# Mutating a minibinder against a bacterial recombinase, step by step

The target is a bacterial recombinase, or possibly one domain of it. The binder is a helical minibinder of 86 residues.

Target sequence: MKSRSPTKVETAWMAKLTELGCCVCWREYDVHTPTEIHHIDGKTKPEAHLKTIGLCYRHHREGVNNDRYVSRHPFKREFEKRYGTESSLLNWTRQQFE

Starting binder sequence: SMEELLERIAAEGPEGRGFARSLRALYEEAGQEGLSAAELARLRRRAARSYAYFAQFEDEGPSRAEILGKEFADLLIRLIEAKEGQ

Predicted complex (target, then binder):
Amino acid sequence: MKSRSPTKVETAWMAKLTELGCCVCWREYDVHTPTEIHHIDGKTKPEAHLKTIGLCYRHHREGVNNDRYVSRHPFKREFEKRYGTESSLLNWTRQQFE
Amino acid sequence: SMEELLERIAAEGPEGRGFARSLRALYEEAGQEGLSAAELARLRRRAARSYAYFAQFEDEGPSRAEILGKEFADLLIRLIEAKEGQ
């Protein structure tokens, strides 16, 4: 089933994520890094585009799992063990705009 | 100066602009007067975390932005430590 395009509200949320930067880099290092949009609950559910966080390339999809950092793809379990659940990262991210 | 270093960091494209934004925020917090010992200790720990981010790339061909970011974070730690000693 093909995902739908984001609405104006969802696009505004994703723009906020891009401006904020990688949530892992913020929480771990207090450093702003350029970010990519990560859908924590896939792209096909009704609220999928609001269940998004910003992750830099290294934390998102570089595919690394070592002493320095863990990439979410493909290492979800290890990523969440190290940095917290994706839901907790989303909650933290939402709090930055409240 | 630390201000000049932030400008040099910001000149390093999107990566450097992000680094400069977060480092400037921390630098401005640390420059406030009347900070308690606890506040200074917390700021020093935050600066040390930023330093750790940049230091992790030291042996792996760091970008110019990462090199300059590490330099700034080191100076910021020294600034905070000096204020702790007052």
């Amino acid at each position: 089933m093909k995902s739908r395009s984001p609405t104006k509200v969802e696009t505004a949320w994703m723009a906020k994520l891009t401006e904020l930067g990688c949530c892992v880099c913020w929480r771990e290092y207090d450093v702003h890094t350029p970010t990519e949009i990560h859908h924590i609950d896939g792209k096909t559910k009704p609220e999928a585009h609001l269940k998004t966080i910003g992750l830099c390339y290294r934390h998102h999809r570089e595919g690394v799992n070592n002493d320095r950092y863990v990439s979410r793809h493909p290492f979800k379990r290890e990523f969440e063990k190290r940095y917290g659940t994706e839901s907790s990262l989303l909650n933290w991210t939402r709090q930055q705009f409240e | 100066s630390m201000e000049e270093l932030l400008e040099r960091i910001a000149a390093e494209g999107p990566e450097g602009r992000g680094f400069a934004r977060s480092l400037r925020a921390l630098y401005e917090e640390a420059g406030q007067e009347g900070l308690s010992a606890a506040e200074l200790a917390r700021l020093r720990r935050r600066a040390a975390r930023s330093y750790a981010y940049f230091a992790q790339f030291e042996d792996e061909g760091p970008s110019r932005a990462e090199i300059l970011g590490k330099e700034f974070a080191d100076l910021l730690i020294r600034l905070i430590e000096a204020k702790e000693g007052q």

The site centers on the end of a target helix, which carries W26 and Y29, and the following loop, D30 to P34. Target E19, R58 and R68 add charged side chains. In the starting design, binder helices 2 and 3 lie against this surface, with F19, S22, Y53 and F54 gathered around target V31.

All structures and binding effects here are model predictions, so experiments might show something different. Each step mutates the parent, meaning the best design so far, and is compared with it. Target residues are always labeled as such, and all others belong to the binder.

## Step 1: E15D+F19E

If you make E15D+F19E in this binder, predicted binding falls sharply. In the parent, both positions lie on helix 2, where E15 grazes target P34 and F19 rests against target V31. The variant cannot be placed reliably on the target. Putting a carboxylate beside a nonpolar valine is the likelier problem, although the pairing leaves that unproven.

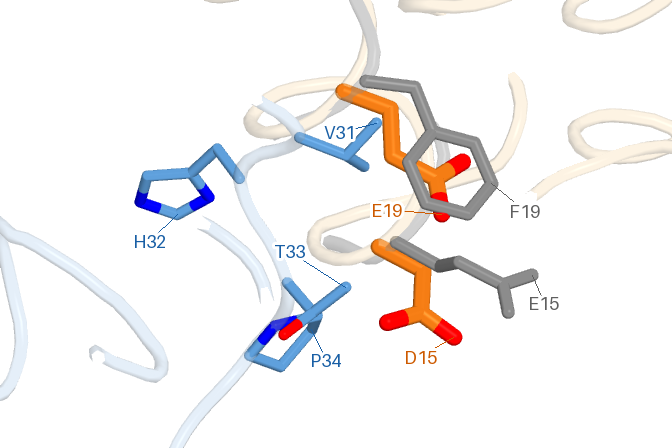
E15D+F19E laid onto the parent's pose near target V31, H32, T33 and P34, with old side chains in gray, new ones in orange and target residues in blue. These views use one predicted model apiece and draw its polar contacts as dashes; a bond that most other predictions lack is treated as absent in the text.

## Step 2: S50W

The binder is altered by S50W, and its predicted grip loosens. S50, on helix 3, hydrogen-bonds to the backbone of target Y29. The tryptophan instead lies against target V31, H32 and T33, and the binder shifts. Some contacts appear elsewhere, but F19 leaves target V31, R21 loses its hydrogen bond to target E19, and S22 leaves target W26. The large ring probably does not fit where the backbones approach so closely.

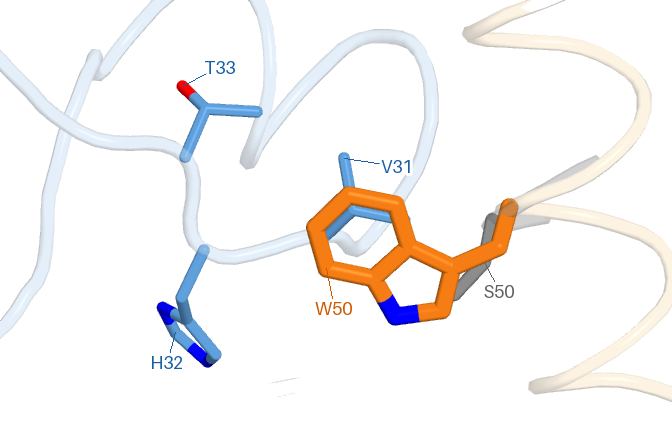
S50W with target V31, H32 and T33, the parent laid onto the new pose.

## Step 3: F54M

For F54M, the predicted outcome is a large loss of affinity. F54, on helix 3, sits against target V31, and with methionine there the model finds no dependable binding pose. Methionine is also hydrophobic, so this single mutation suggests that the flat, rigid shape of the ring matters as well.

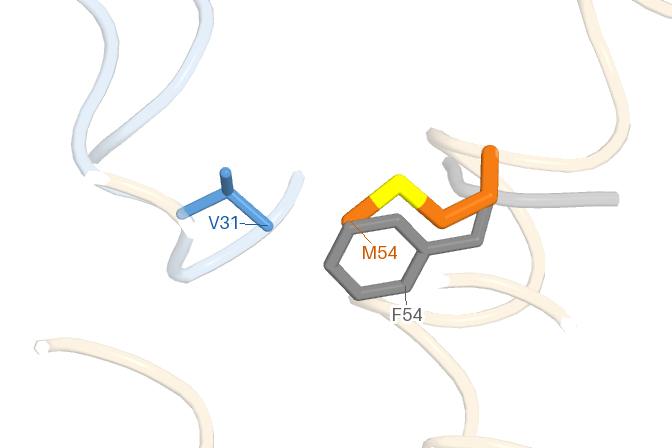
F54M beside target V31.

## Step 4: R21T+E60Y

Predicted affinity after R21T+E60Y stands below that of the parent. R21, on helix 2, hydrogen-bonds to the backbone of target E19 and leans on target H32, whereas the shorter threonine keeps no stable contact. In a binder loop, E60 gives up a salt bridge with target R68, while its replacement touches target N66 and R68 and hydrogen-bonds to target D67. These gains apparently fail to cover the losses, though the cost cannot be assigned to either mutation.

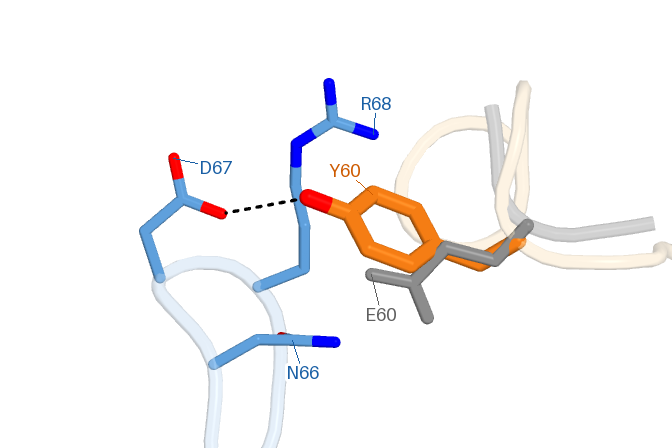
E60Y with target N66, D67 and R68, the parent laid onto the new pose.

## Step 5: R46H+R49L+F54L

If you make R46H+R49L+F54L, modelled binding drops steeply. Along helix 3 of the parent, R46 forms a salt bridge with target D30, R49 lies against target Y29, and F54 meets target V31. No convincing complex emerges for the variant. Losing the F54 ring may be enough, given step 3, but removing positive charge near target D30 could contribute.

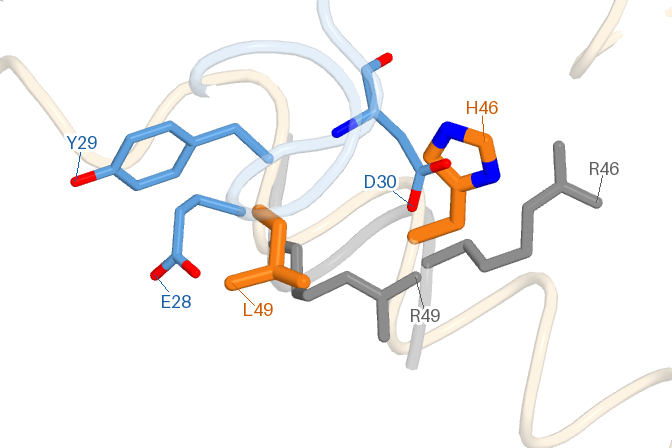
R46H+R49L laid onto the parent's pose, with target E28, Y29 and D30.

## Step 6: S22E+R49K+F54I

The binder is altered by S22E+R49K+F54I, and its predicted hold becomes far weaker. S22, on helix 2, nestles among target W26, V31 and H32 and hydrogen-bonds to that histidine's backbone. Glutamate may be too large for this spot. However, the side chains facing target Y29 and V31 from helix 3 change too, and there is no trustworthy pose to help separate the effects.

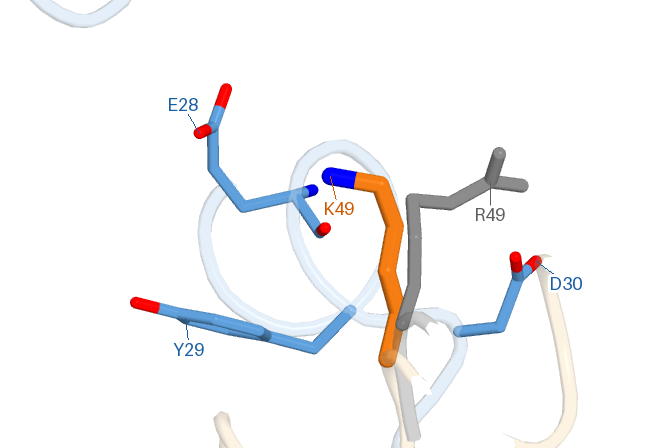
R49K laid onto the parent's pose, with target E28, Y29 and D30.

## Step 7: R49K

For R49K alone, the prediction is a loss of affinity. Lysine keeps both the positive charge and the contact with target Y29. Elsewhere, despite a few new contacts, S22 stops nestling against target W26 and H32, and the hydrogen bond between the backbones of S50 and target Y29 disappears. Arginine's broad guanidinium group may help seat the binder in a way that charge alone cannot.

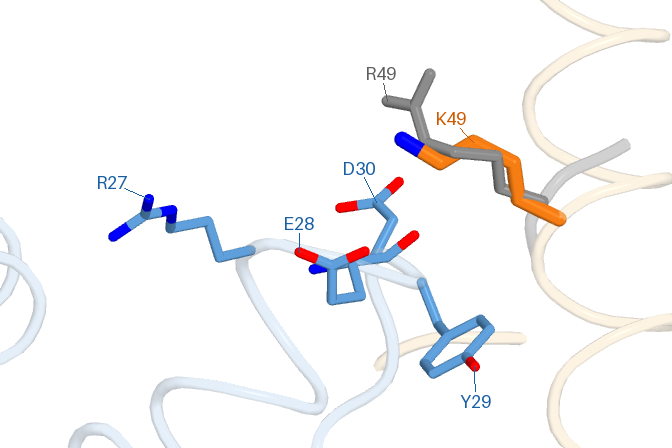
R49K with target R27, E28, Y29 and D30.

## Step 8: S22Q+Y53K+F54L

Computed affinity after S22Q+Y53K+F54L stands far below the parent's. All three original side chains touch target V31, and Y53, on helix 3, also spans target Y29 and T33. The variant has no reliable pose. Removing two aromatic rings while enlarging the serine plausibly dismantles the pocket around that valine. The starting design remains the parent.

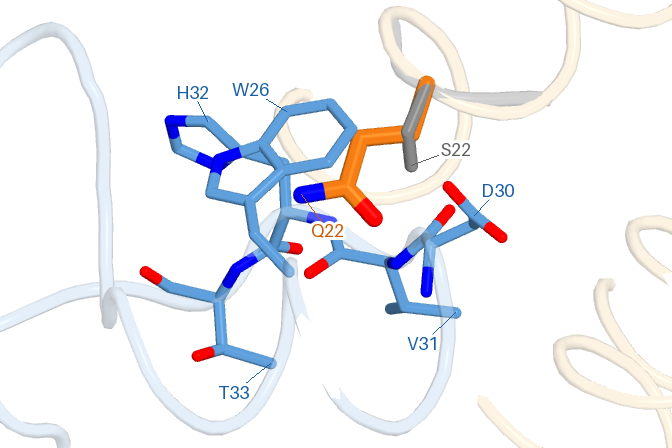
S22Q laid onto the parent's pose, with target W26, D30, V31, H32 and T33.

## Step 9: G18S

If you make G18S, predicted binding goes up. G18, on helix 2, only brushes target H32. Serine hydrogen-bonds to that histidine and fits against target H32, T33 and P34. Other positions gain as well: F19 reaches target T33, R21 forms a salt bridge with target E19, and A52 meets target Y29.

A small polar side chain seems to fill space that glycine leaves empty, without pushing its neighbors away. This variant becomes the parent.

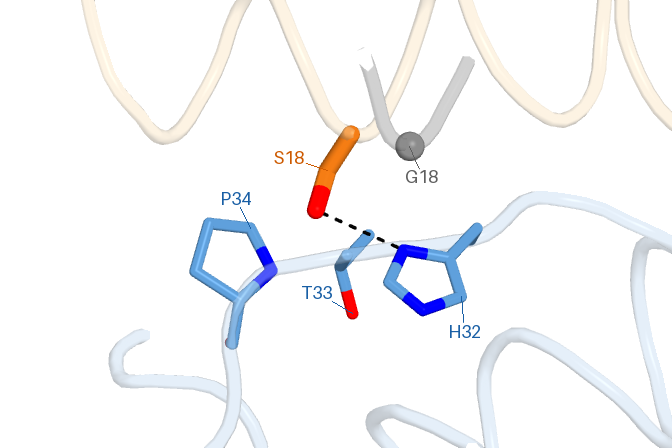
G18S with target H32, T33 and P34.

## Step 10: E15W+S50A+Q56V

The binder is altered by E15W+S50A+Q56V, and its predicted grip tightens. Where E15 hardly reaches target P34, tryptophan covers target T33, P34 and C56. A50 lacks the serine hydroxyl but keeps the backbone hydrogen bond to target Y29. On helix 3, V56 retains glutamine's contacts with target R68 while giving up those with target Y29 and Y69.

Aromatic rings pack well on proline, and alanine favors helices, so either could help, but no mutation is tested alone. All three join G18S in the new parent.

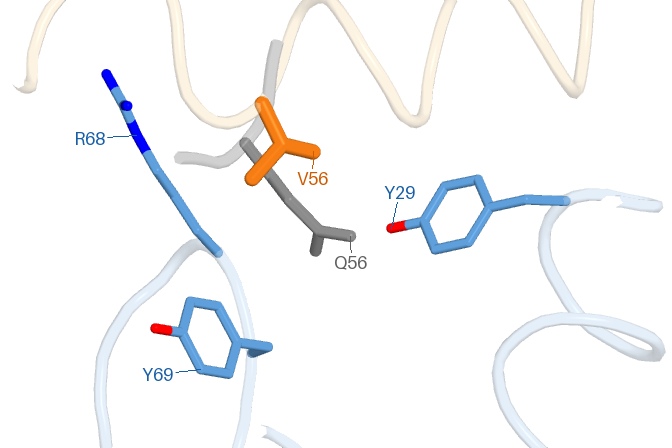
Q56V with target Y29, R68 and Y69.

## Step 11: S18T+R46E

For S18T+R46E, the computed result is a large loss of affinity. Threonine still touches target H32, T33 and P34 but lacks serine's hydrogen bond. R46 rests against target D30 in the parent, whereas glutamate only skims target Y29 and D30. Repulsion between the acidic side chains and the missing hydrogen bond are both plausible causes. The parent is kept.

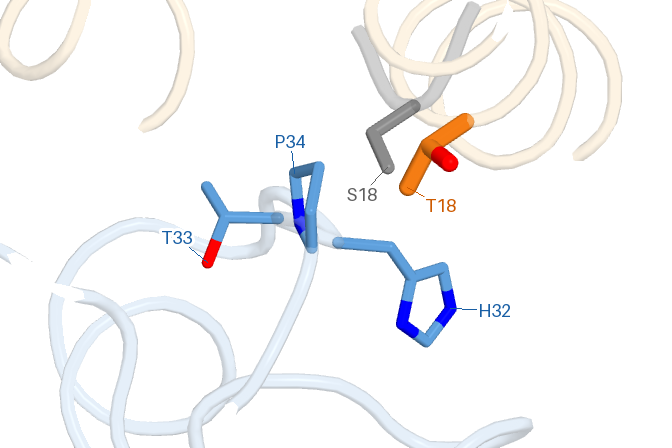
S18T with target H32, T33 and P34.

## Step 12: R49L+A52E

Predicted affinity after R49L+A52E lies far below that of the parent. By now, R49 hydrogen-bonds to the backbone of target R27 and E28 and forms a salt bridge with target D30. Leucine's side chain can do neither. A52E also brings an acid to the place where helix 3 meets target Y29, between target E28 and D30 in sequence. Either change could explain why no credible pose is found, and neither is kept.

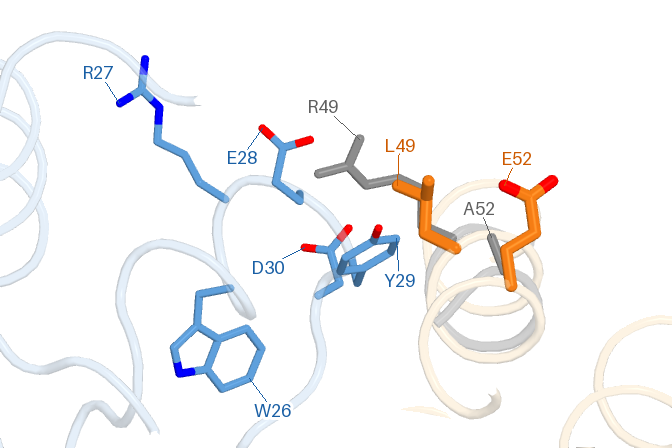
R49L+A52E laid onto the parent's pose, with target W26, R27, E28, Y29 and D30.

## Step 13: F19K+A52K+E58M

If you make F19K+A52K+E58M, binding is expected to fall a long way. F19 presses against target V31 and T33, while lysine makes only glancing contact with that loop. K52 still meets target Y29, and M58, on helix 3, loses just a faint touch on target R68. Loss of the F19 ring is the leading suspect, consistent with step 1, although neither step isolates it.

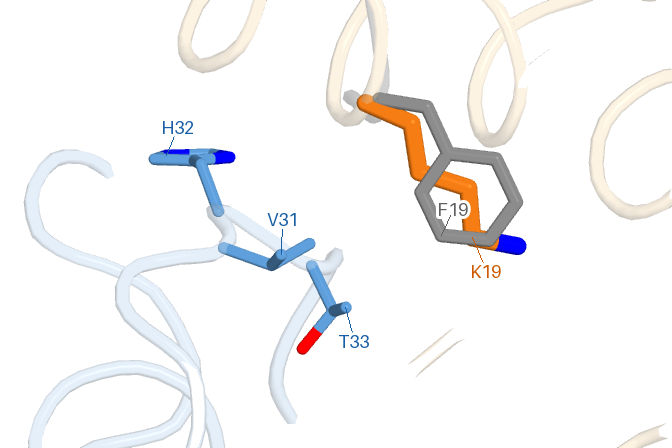
F19K with target V31, H32 and T33.

## Step 14: S18L+R21H+V56Y

The binder is altered by S18L+R21H+V56Y, and its modelled grip loosens greatly. Leucine stays against the target loop but cannot supply serine's hydrogen bond to target H32. H21 loses arginine's hydrogen bond and salt bridge to target E19. Y56 adds contact with target Y29, yet F19 parts from target T33, and S22 from target W26 and V31. Together, the mutations appear to unseat helix 2, and the parent stays.

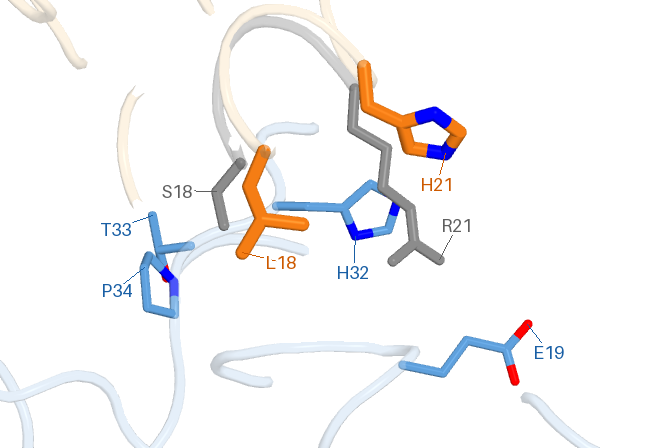
S18L+R21H with target E19, H32, T33 and P34.

## Step 15: E58D+E66H

For E58D+E66H, the predicted outcome is about the same affinity. D58 drops a marginal contact with target R68. On helix 4, E66 forms a salt bridge with target R58, which histidine scarcely reaches. That bridge seems to contribute little, as is common for charge pairs exposed to water. Neither mutation is carried forward.

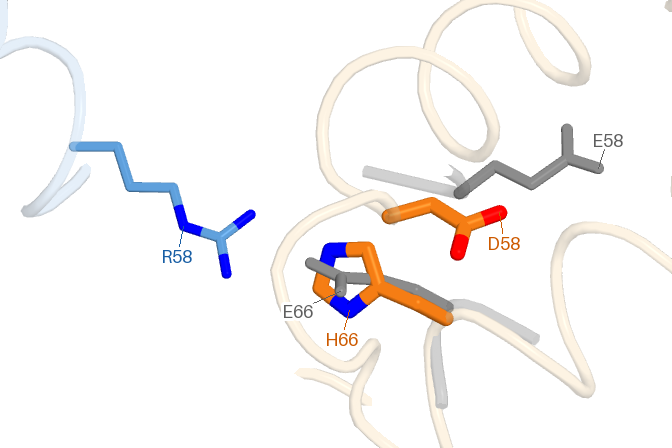
E58D+E66H with target R58.

## Step 16: R42S+E60K

Predicted affinity after R42S+E60K stands above that of the parent. Position 42, on helix 3, has no lasting target contact before or after. In the loop, E60's salt bridge with target R68 gives way to K60 lying against target Y69. Lysine's long chain and positive tip can suit an aromatic ring, but the contacts do not fully explain the gain, and R42S could act indirectly. Both mutations are kept.

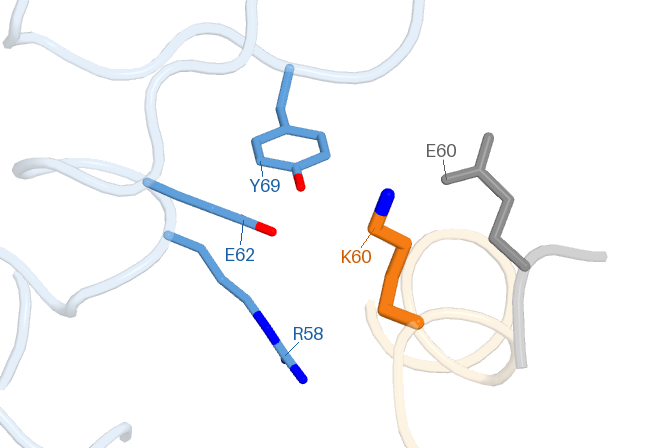
E60K with target R58, E62 and Y69, the parent laid onto the new pose.

## The resulting design

The best design comes from step 16 and carries E15W+G18S+R42S+S50A+Q56V+E60K. It is predicted to bind far better than the starting design, and its interface is modelled with confidence.

Final binder sequence: SMEELLERIAAEGPWGRSFARSLRALYEEAGQEGLSAAELASLRRRAARAYAYFAVFEDKGPSRAEILGKEFADLLIRLIEAKEGQ

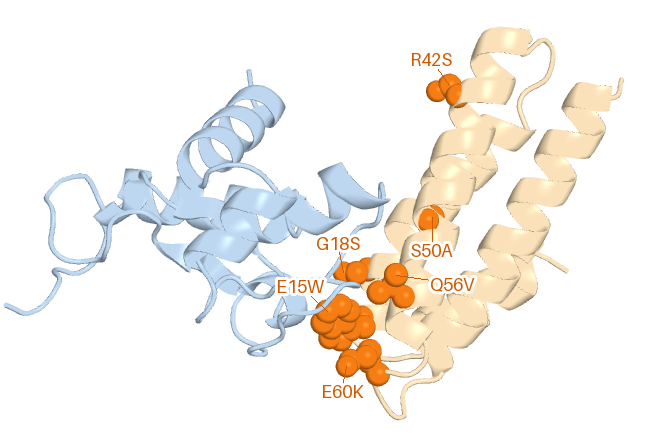
The whole final complex, with the target in pale blue, the binder in pale orange and side chains that differ from the start as orange spheres.

## What this target wants from a binder

The predictions favor aromatic rings around target V31, supplied by F19, Y53 and F54. The evidence is cleanest for F54, where even methionine is a poor substitute. They also favor small residues where the chains come close: serine at 18 to hydrogen-bond with target H32, serine at 22, and alanine or serine at 50 beside the backbone of target Y29.

Arginines at 21, 46 and 49 suit the acidic target E19 and D30 and nearby backbone carbonyls, though only R49 is tested alone. The favored combinations also place tryptophan at 15 over target P34, valine at 56 by target R68, and lysine at 60 against target Y69. The salt bridges from E60 and E66 appear dispensable.

The predictions argue against charged replacements for the rings around target V31, acids facing the stretch around target D30, a bulky residue at 50, and mutations that sacrifice the hydrogen bond at 18.